The starting design is a 64-residue minibinder that lays two helices, and the loop joining them, against the CopG protein of Hyphomicrobium. The structures here are computed, and every verdict on binding is a prediction drawn from a modeled interface, with nothing measured.

Target sequence: MITRRKVVAGIGAASACFIASAAQPTRAAGESLPAVTLHKDPNCDCCTEWGKHIQAAGFEVHAIQSKSVKALKDTLGVPKDLAGCHTAIVDGYVIEGHVPPDALLRLLKERPEAIGLAVAGMPMGSPGMGGTPEEYDVTLFTRTSRQSFGRYRASTRIG

Starting binder: NRRIRELKIEKERIQKRLSDLARFIHENRKRGDSESARLINAIWMARDEVEDIYMERVFEELRR

Predicted structure:
Amino acid sequence: MITRRKVVAGIGAASACFIASAAQPTRAAGESLPAVTLHKDPNCDCCTEWGKHIQAAGFEVHAIQSKSVKALKDTLGVPKDLAGCHTAIVDGYVIEGHVPPDALLRLLKERPEAIGLAVAGMPMGSPGMGGTPEEYDVTLFTRTSRQSFGRYRASTRIG
Amino acid sequence: NRRIRELKIEKERIQKRLSDLARFIHENRKRGDSESARLINAIWMARDEVEDIYMERVFEELRR
Repeated sequence: MITRRKVVAGIGAASACFIASAAQPTRAAGESLPAVTLHKDPNCDCCTEWGKHIQAAGFEVHAIQSKSVKALKDTLGVPKDLAGCHTAIVDGYVIEGHVPPDALLRLLKERPEAIGLAVAGMPMGSPGMGGTPEEYDVTLFTRTSRQSFGRYRASTRIG
Repeated sequence: NRRIRELKIEKERIQKRLSDLARFIHENRKRGDSESARLINAIWMARDEVEDIYMERVFEELRR
């Protein structure tokens, strides 16, 4: 009687071959958020606080202090009546003023043909602003047109 | 005052060229192109430096 049961097929289990491409990682689109470049007046505290809200949402924020943010707005095509206190550039979009992180994330998911988003002025309670929250619009704008990108209170979309 | 006026004209010429370049880069940007933002940032920092140099020279002129 031959005891061949110990000659297990461990030999054929040189299965190093099955590790080949089966574990090839597929990188999901949008896994990493683009960097945010924030142009602000050196003394603008609410602009700095806005940057912190954007960081908390997962963005890397690079602040650039500038004395000529107003001229940058003109150069980038931000209309005067949509101007906020600071101007950011995110993945080719202009993000003007206290835009809530939710709206920025929606923009980057939808990627419409536009210059960017704007929150005119400094609405109370918007990201980086104090005071009793008021309702405000986020505007999607081009050189020639504008449309609502949602209505917000504080950082929450309400319409 | 003539010297300060000449300084202002020269500053404005340089800043206009820098702004026009930043506008051109912005208008020709592509989606997902982080290099356009880096270029605009660098141009704007240079534009601010031109303003700072001008102000320094104005202050020097006013003290004469």

On the binder's first helix, R23 and H26 rest against target T75 and L76, while E27 forms a salt bridge with target R143. In the loop, R29 hydrogen-bonds to the backbone of target G92, and R31 to target Y93 and the P112 backbone. On the second helix, N41 hydrogen-bonds to target T37 and H39, and W44 lies across target A71, L72 and T75 while bonding to S68. Farther along, binder D48 bonds to target S66 and S68, and binder D52 pairs with target K67. This design is our first lead.

We begin with A22->Y + H26->V + R29->H, and the predicted verdict is greatly reduced binding. In the lead, A22 grazes target T75, H26 leans on target L76, and R29 bonds to the target G92 backbone. The variant cannot be placed with confidence, so its new contacts are unknown. Shorter side chains at 26 and 29 may fall short of their partners, but no single substitution can be blamed.

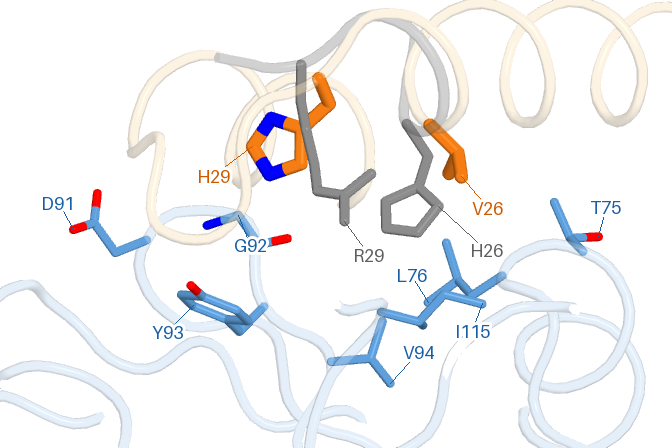
R29->H and H26->V near target T75, L76 and G92, with the variant laid onto the earlier pose, old side chains in gray, new ones in orange and target residues in blue. Throughout, dashed lines are the polar contacts of just the one model drawn; the text follows the consensus of the predictions, so the two can differ.

The next step, R31->L + D33->S, is annotated as strongly affinity-enhancing in the prediction. Leucine gives up the arginine's hydrogen bonds and settles against target G92 and Y93. Serine, like the aspartate before it, only brushes target D91, but it removes a negative charge from beside that acid. Binder G32 also gains a backbone-to-backbone hydrogen bond with target D91, while binder D48 loses its bond to the target K67 backbone. Nonpolar packing and less repulsion plausibly let the loop sit closer. Both substitutions enter the current lead.

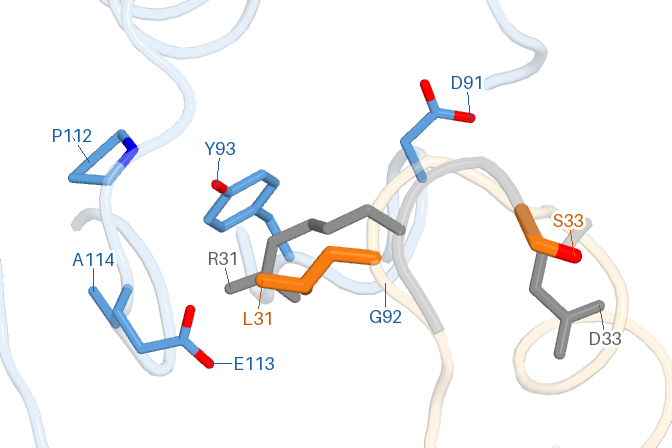
R31->L and D33->S beside target D91, G92, Y93 and P112.

The sequence containing A37->D is predicted to bind far more loosely. Binder A37 sits against target I89, and the aspartate variant yields no reliable pose. Burying a carboxylate costs it its surrounding water, which may go unrepaid in this lead's arrangement. Alanine stays.

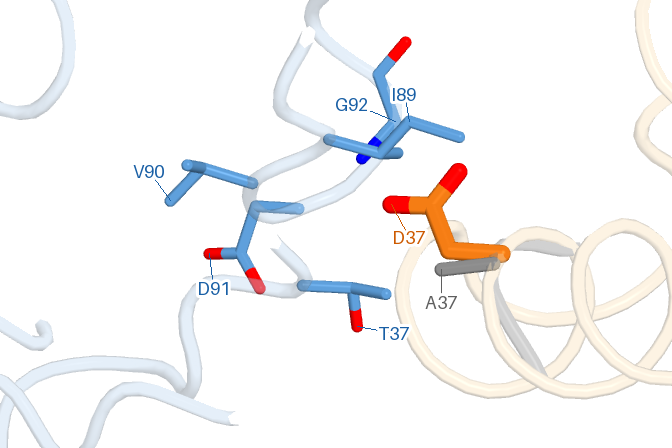
A37->D near target T37, I89 and D91, with the variant laid onto the earlier pose.

Set against the current lead, the N41->T + R47->Y + D52->N variant has superior predicted binding. Tyrosine lies against target S68 and A71, which the arginine scarcely reached, and a flat ring is a reasonable cover for such small residues. Threonine keeps the asparagine's contact with target I64 but not with T37, and N52 gives up the salt bridge to target K67.

The binder also shifts. Its S19 now meets target T75, R23 bonds to the T75 backbone, and S33 bonds to target D91, while H26 and R29 lose their bonds to the backbone of target L76 and G92. The credit cannot be divided, and all three substitutions are carried forward.

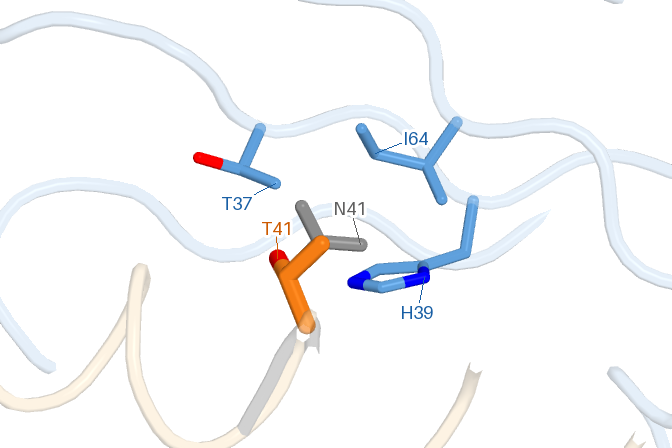
N41->T beside target T37, H39 and I64, with the old binder laid onto the new pose.

Given A46->I, predicted binding stays level. Neither residue makes lasting contact with the target, so the extra nonpolar bulk has nothing there to cover. Elsewhere, binder S19 trades packing against target T75 for a hydrogen bond to it. The lead keeps A46.

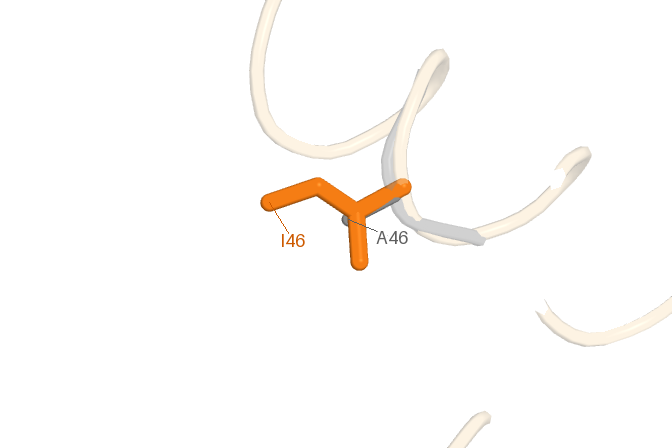
A46->I, with the old binder laid onto the new pose and no target residue close enough to draw.

For W44->F + Y47->K, the computed verdict is sharply reduced binding. In the lead, these two rings together cover target S68, A71, L72 and T75, and the tryptophan bonds to the S68 backbone. No dependable pose emerges for the variant. Phenylalanine lacks the indole NH and lysine offers no flat face, so the pair probably weakens this whole patch.

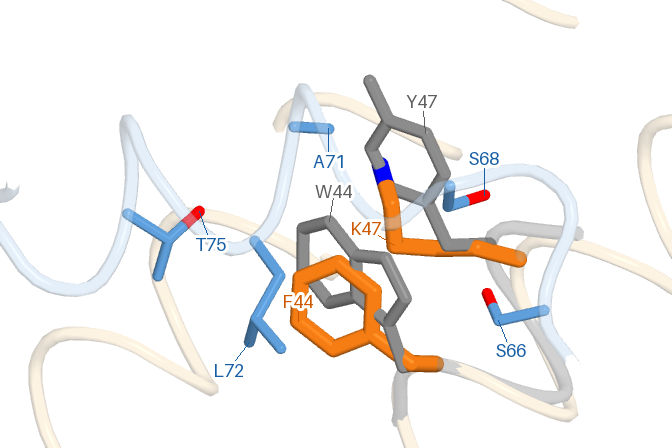
W44->F and Y47->K beside target S68, A71, L72 and T75.

The predicted annotation for S19->L is strongly affinity-reducing. The small serine fits against target T75, whereas the leucine variant has no trustworthy placement. One reasonable inference is that the first helix passes too close to the target here to admit a larger, branched side chain.

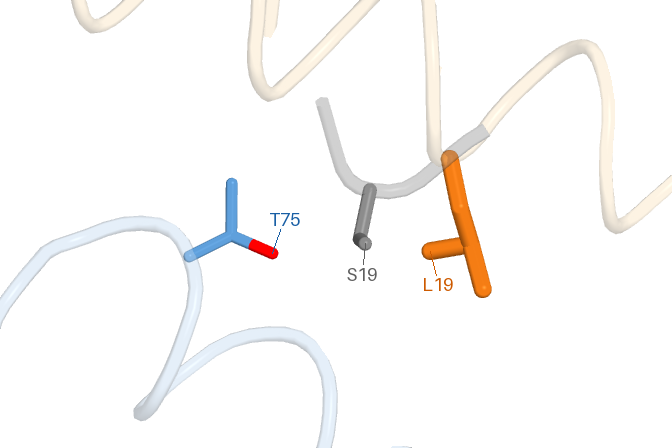
S19->L beside target T75.

The sequence containing S19->A + R23->K is expected to bind about as tightly as the current lead. Alanine only skims target T75. Lysine loses the arginine's bond to the T75 backbone and lies near the like charge of target R143. Neither original contact seems essential, and the tolerance of alanine supports size as leucine's problem at 19. The lead is unchanged.

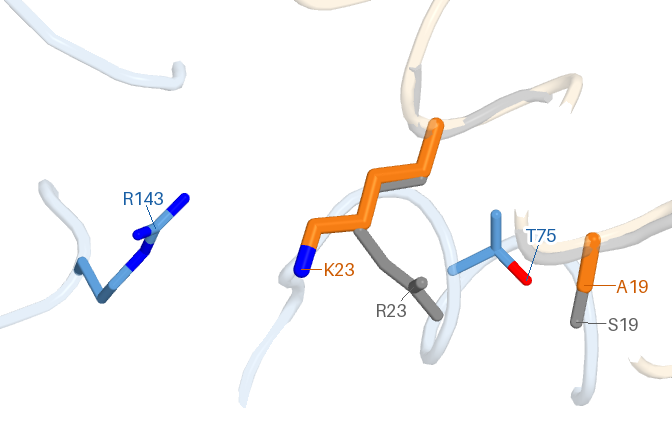
R23->K and S19->A near target T75 and R143.

When the E49->D variant is compared with the current lead, its modeled binding is indistinguishable. The substitution shortens the side chain and preserves its charge, and neither acid holds a steady contact with the target. E49 is retained.

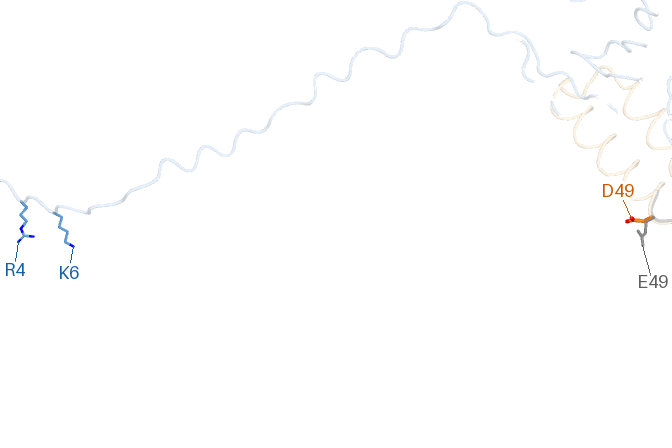
E49->D, with target R4 and K6.

With R23->L + E27->F + E49->T, predicted binding drops steeply. The lead's R23 bonds to the target T75 backbone, its E27 pairs with target R143, and its E49 has no regular partner. The model cannot settle on a pose for the variant. Leucine and phenylalanine can make neither polar interaction, which is a likely cost, although the three substitutions are not separated.

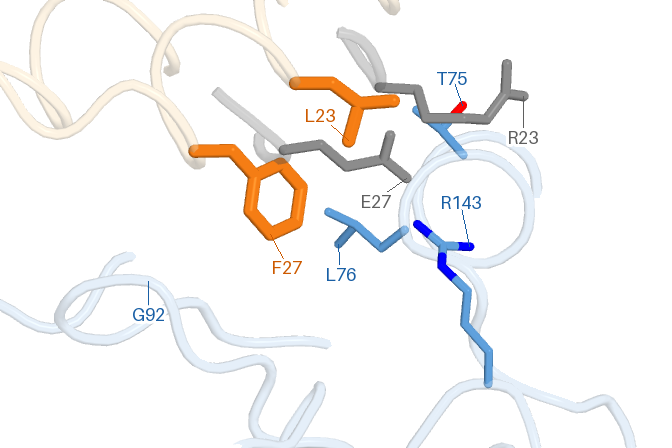
R23->L and E27->F near target T75, L76 and R143.

The predicted verdict on W44->F alone is reduced binding. Phenylalanine still covers target A71, L72 and T75, but it loses both the packing and the backbone hydrogen bond at target S68. Binder D48 also stops packing against target S66. Tryptophan thus appears to serve as both a broad nonpolar surface and a hydrogen-bond donor. The loss is milder than with W44->F + Y47->K, suggesting that the lysine added a penalty of its own.

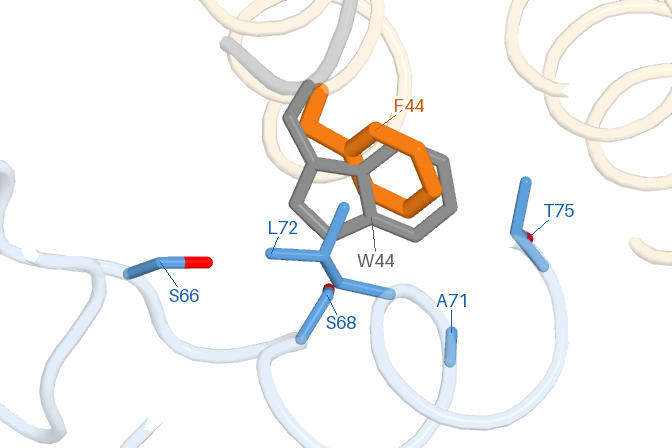
W44->F beside target S66, S68, A71, L72 and T75.

The model marks E35->R + L39->F as strongly affinity-reducing. Neither binder position has a stable contact with the target before or after, so local contacts do not explain the result. The pose does move, and the binder loses the contacts of S19 and R23 with target T75 and the bond from S33 to target D91. An indirect effect on how the helices sit is possible.

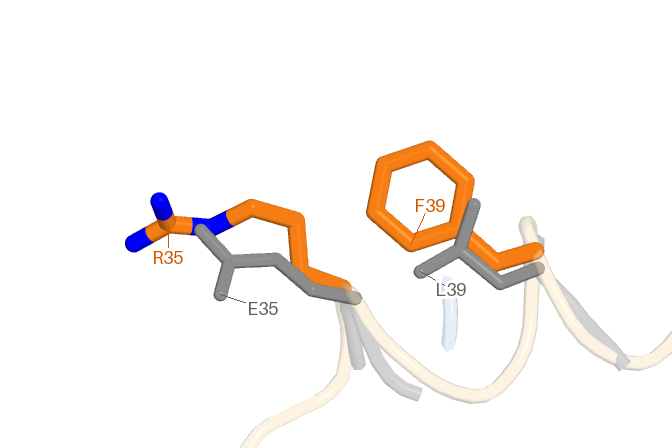
E35->R and L39->F, with the old binder laid onto the new pose and no target residue near enough to draw.

The sequence containing T41->N + D48->T binds with essentially unchanged tightness in the prediction. N41 adds hydrogen bonds to target T37 and H39, while T48 keeps a bond to target S66 but loses the one to S68. The binder shifts, restoring the backbone bonds of H26 and R29 to target L76 and G92 at the expense of the contacts made by S19, R23 and S33. Gains and losses may simply cancel, and the lead stands.

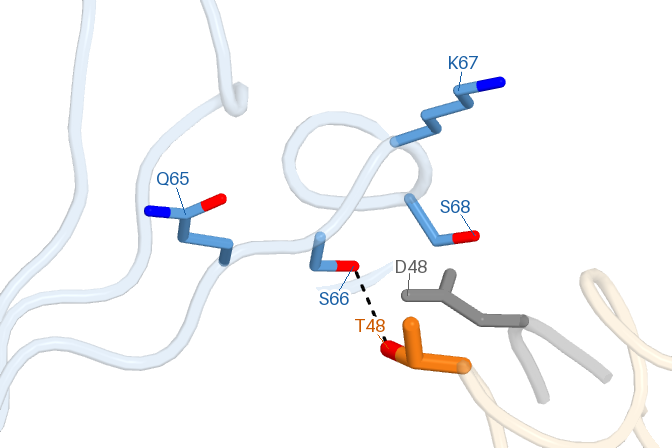
D48->T beside target S66, K67 and S68.

Measured against the current lead only in the model, the W44->L variant is far inferior in binding. Leucine contacts target H39, S66, S68 and L72, leaving A71 and T75 and making no bond to the S68 backbone. Binder S19 loses its contact with target T75 too. Tryptophan, phenylalanine and leucine now form a descending series, consistent with a site that rewards a large aromatic surface.

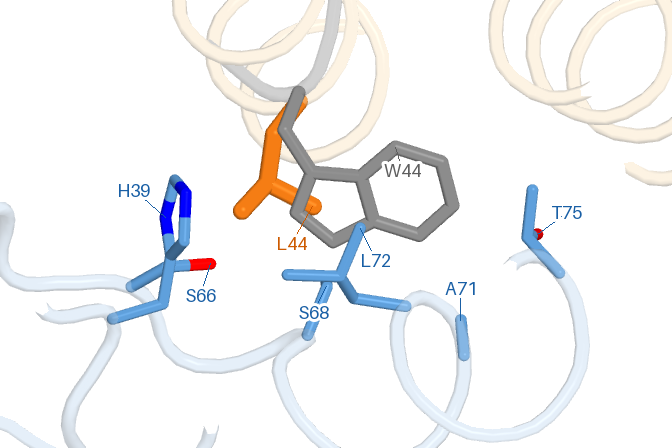
W44->L among target H39, S66, S68, A71, L72 and T75.

Given D48->A + N52->E + I53->M, computed binding falls a long way. Alanine cannot make the aspartate's hydrogen bonds to target S66 and S68 and hardly reaches either. E52 forms no steady salt bridge with target K67, which N52 had grazed, and position 53 remains without a partner. The pose also shifts. Since a variant with threonine at 48 held level, losing the polar group there is a plausible cause, though it is not isolated.

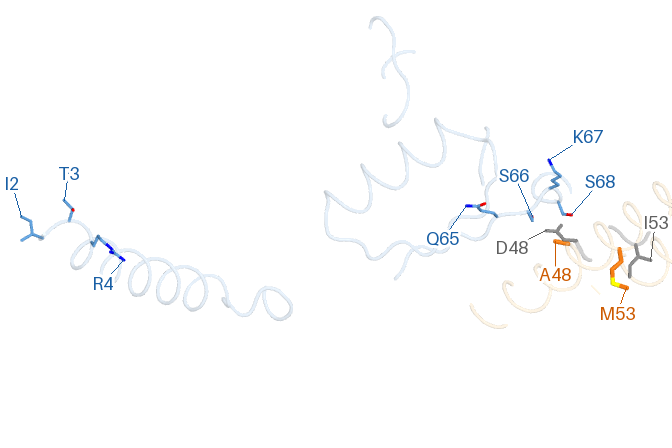
D48->A and I53->M, with target Q65, S66, K67 and S68.

The verdict on S33->Y is unchanged predicted binding. Serine hydrogen-bonds to target D91, whereas tyrosine drops that bond and lies against both D91 and G92. Added packing may offset the lost bond, and this loop position appears to accept uncharged side chains of quite different sizes. The lead keeps serine.

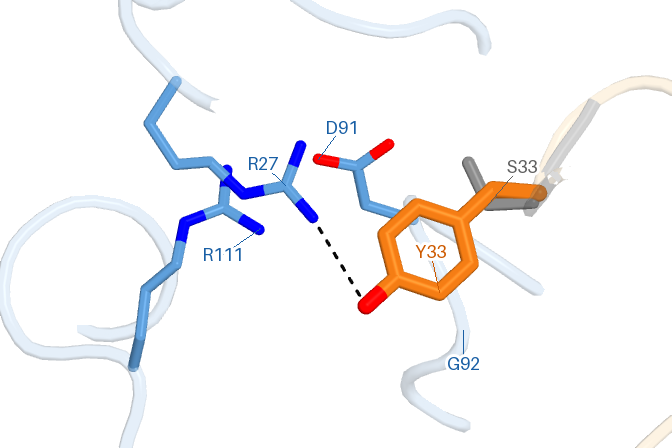
S33->Y beside target D91 and G92.

The pair T41->N + R57->L is predicted to be affinity-reducing. This time N41 only touches target I64, as threonine does, without the hydrogen bonds it made alongside T48. Position 57 has no persistent target contact as either residue. The contacts leave the loss unexplained, but they show that asparagine at 41 does not reliably find its polar partners.

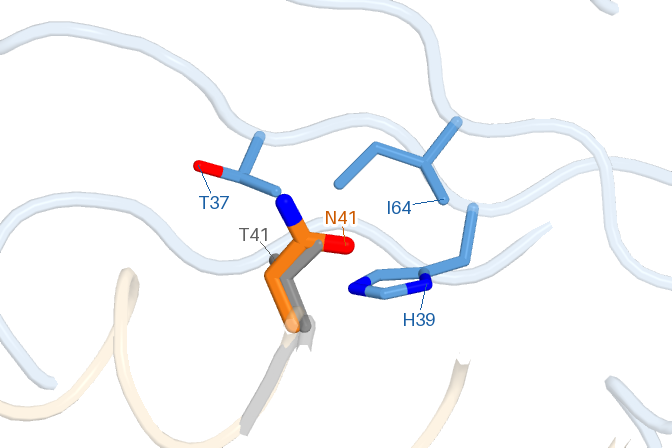
T41->N beside target T37, H39 and I64.

The sequence containing A37->D, now made on the current lead, is predicted to bind more tightly. Here A37 only grazes target T37. The aspartate fits against target I89, V90 and D91 and hydrogen-bonds to the backbone of D91 and G92, which may outweigh the nearby negative charge of D91. The binder shifts, regaining the backbone bonds of H26 and R29 to target L76 and G92. It gives up the S19 contact and R23 backbone bond at target T75, along with the S33 bond to target D91.

The same substitution fared very poorly before N41->T + R47->Y + D52->N entered the lead. That trio may have allowed a seating in which the carboxylate finds backbone partners, so a substitution's value depends on its background. D37 is carried forward.

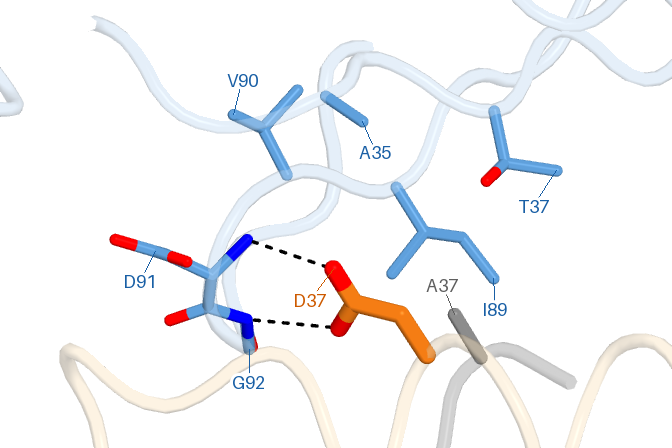
A37->D beside target I89, V90, D91 and G92.

This is the best design overall, with a confidently modeled interface and predicted binding far better than the start. It carries R31->L + D33->S + A37->D + N41->T + R47->Y + D52->N.

Final binder: NRRIRELKIEKERIQKRLSDLARFIHENRKLGSSESDRLITAIWMAYDEVENIYMERVFEELRR

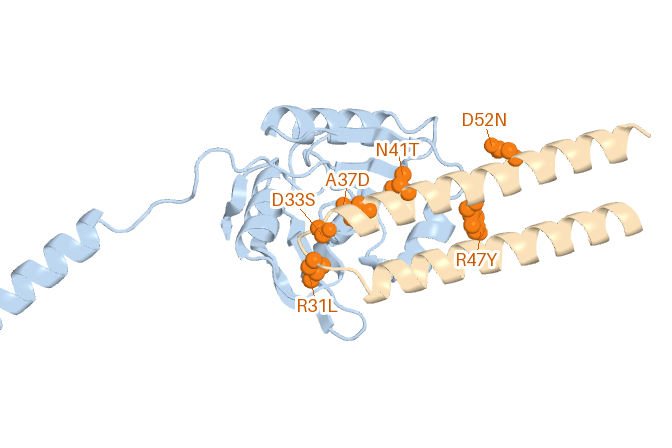
The final complex, with the target in pale blue, the binder in pale orange and side chains that differ from the start as orange spheres.

For this target, the predictions favor tryptophan at binder position 44, spanning target A71, L72 and T75 and bonding to the S68 backbone. Beside it they favor an aromatic ring at 47 and a short polar side chain at 48 for target S66 and S68. Binder T41 meets target T37, H39 and I64, while binder I40 supplies nonpolar contact with target L76 and I89.

Around target D91 to Y93, the favored loop has leucine at 31, an uncharged residue at 33, and backbone bonds from R29 and G32. Aspartate at binder position 37 helps only in the background that includes T41, Y47 and N52. On the first helix, the favored designs keep H26 against target L76, a basic residue at 23 and glutamate at 27.

The predictions argue against shrinking W44 or adding bulk at 19. Less certainly, because these substitutions came in groups, they discourage lysine at 47, alanine at 48, nonpolar residues at 23 and 27, and replacing H26 and R29. Even positions away from the target call for care, since changing 35 and 39 together carries a large predicted cost.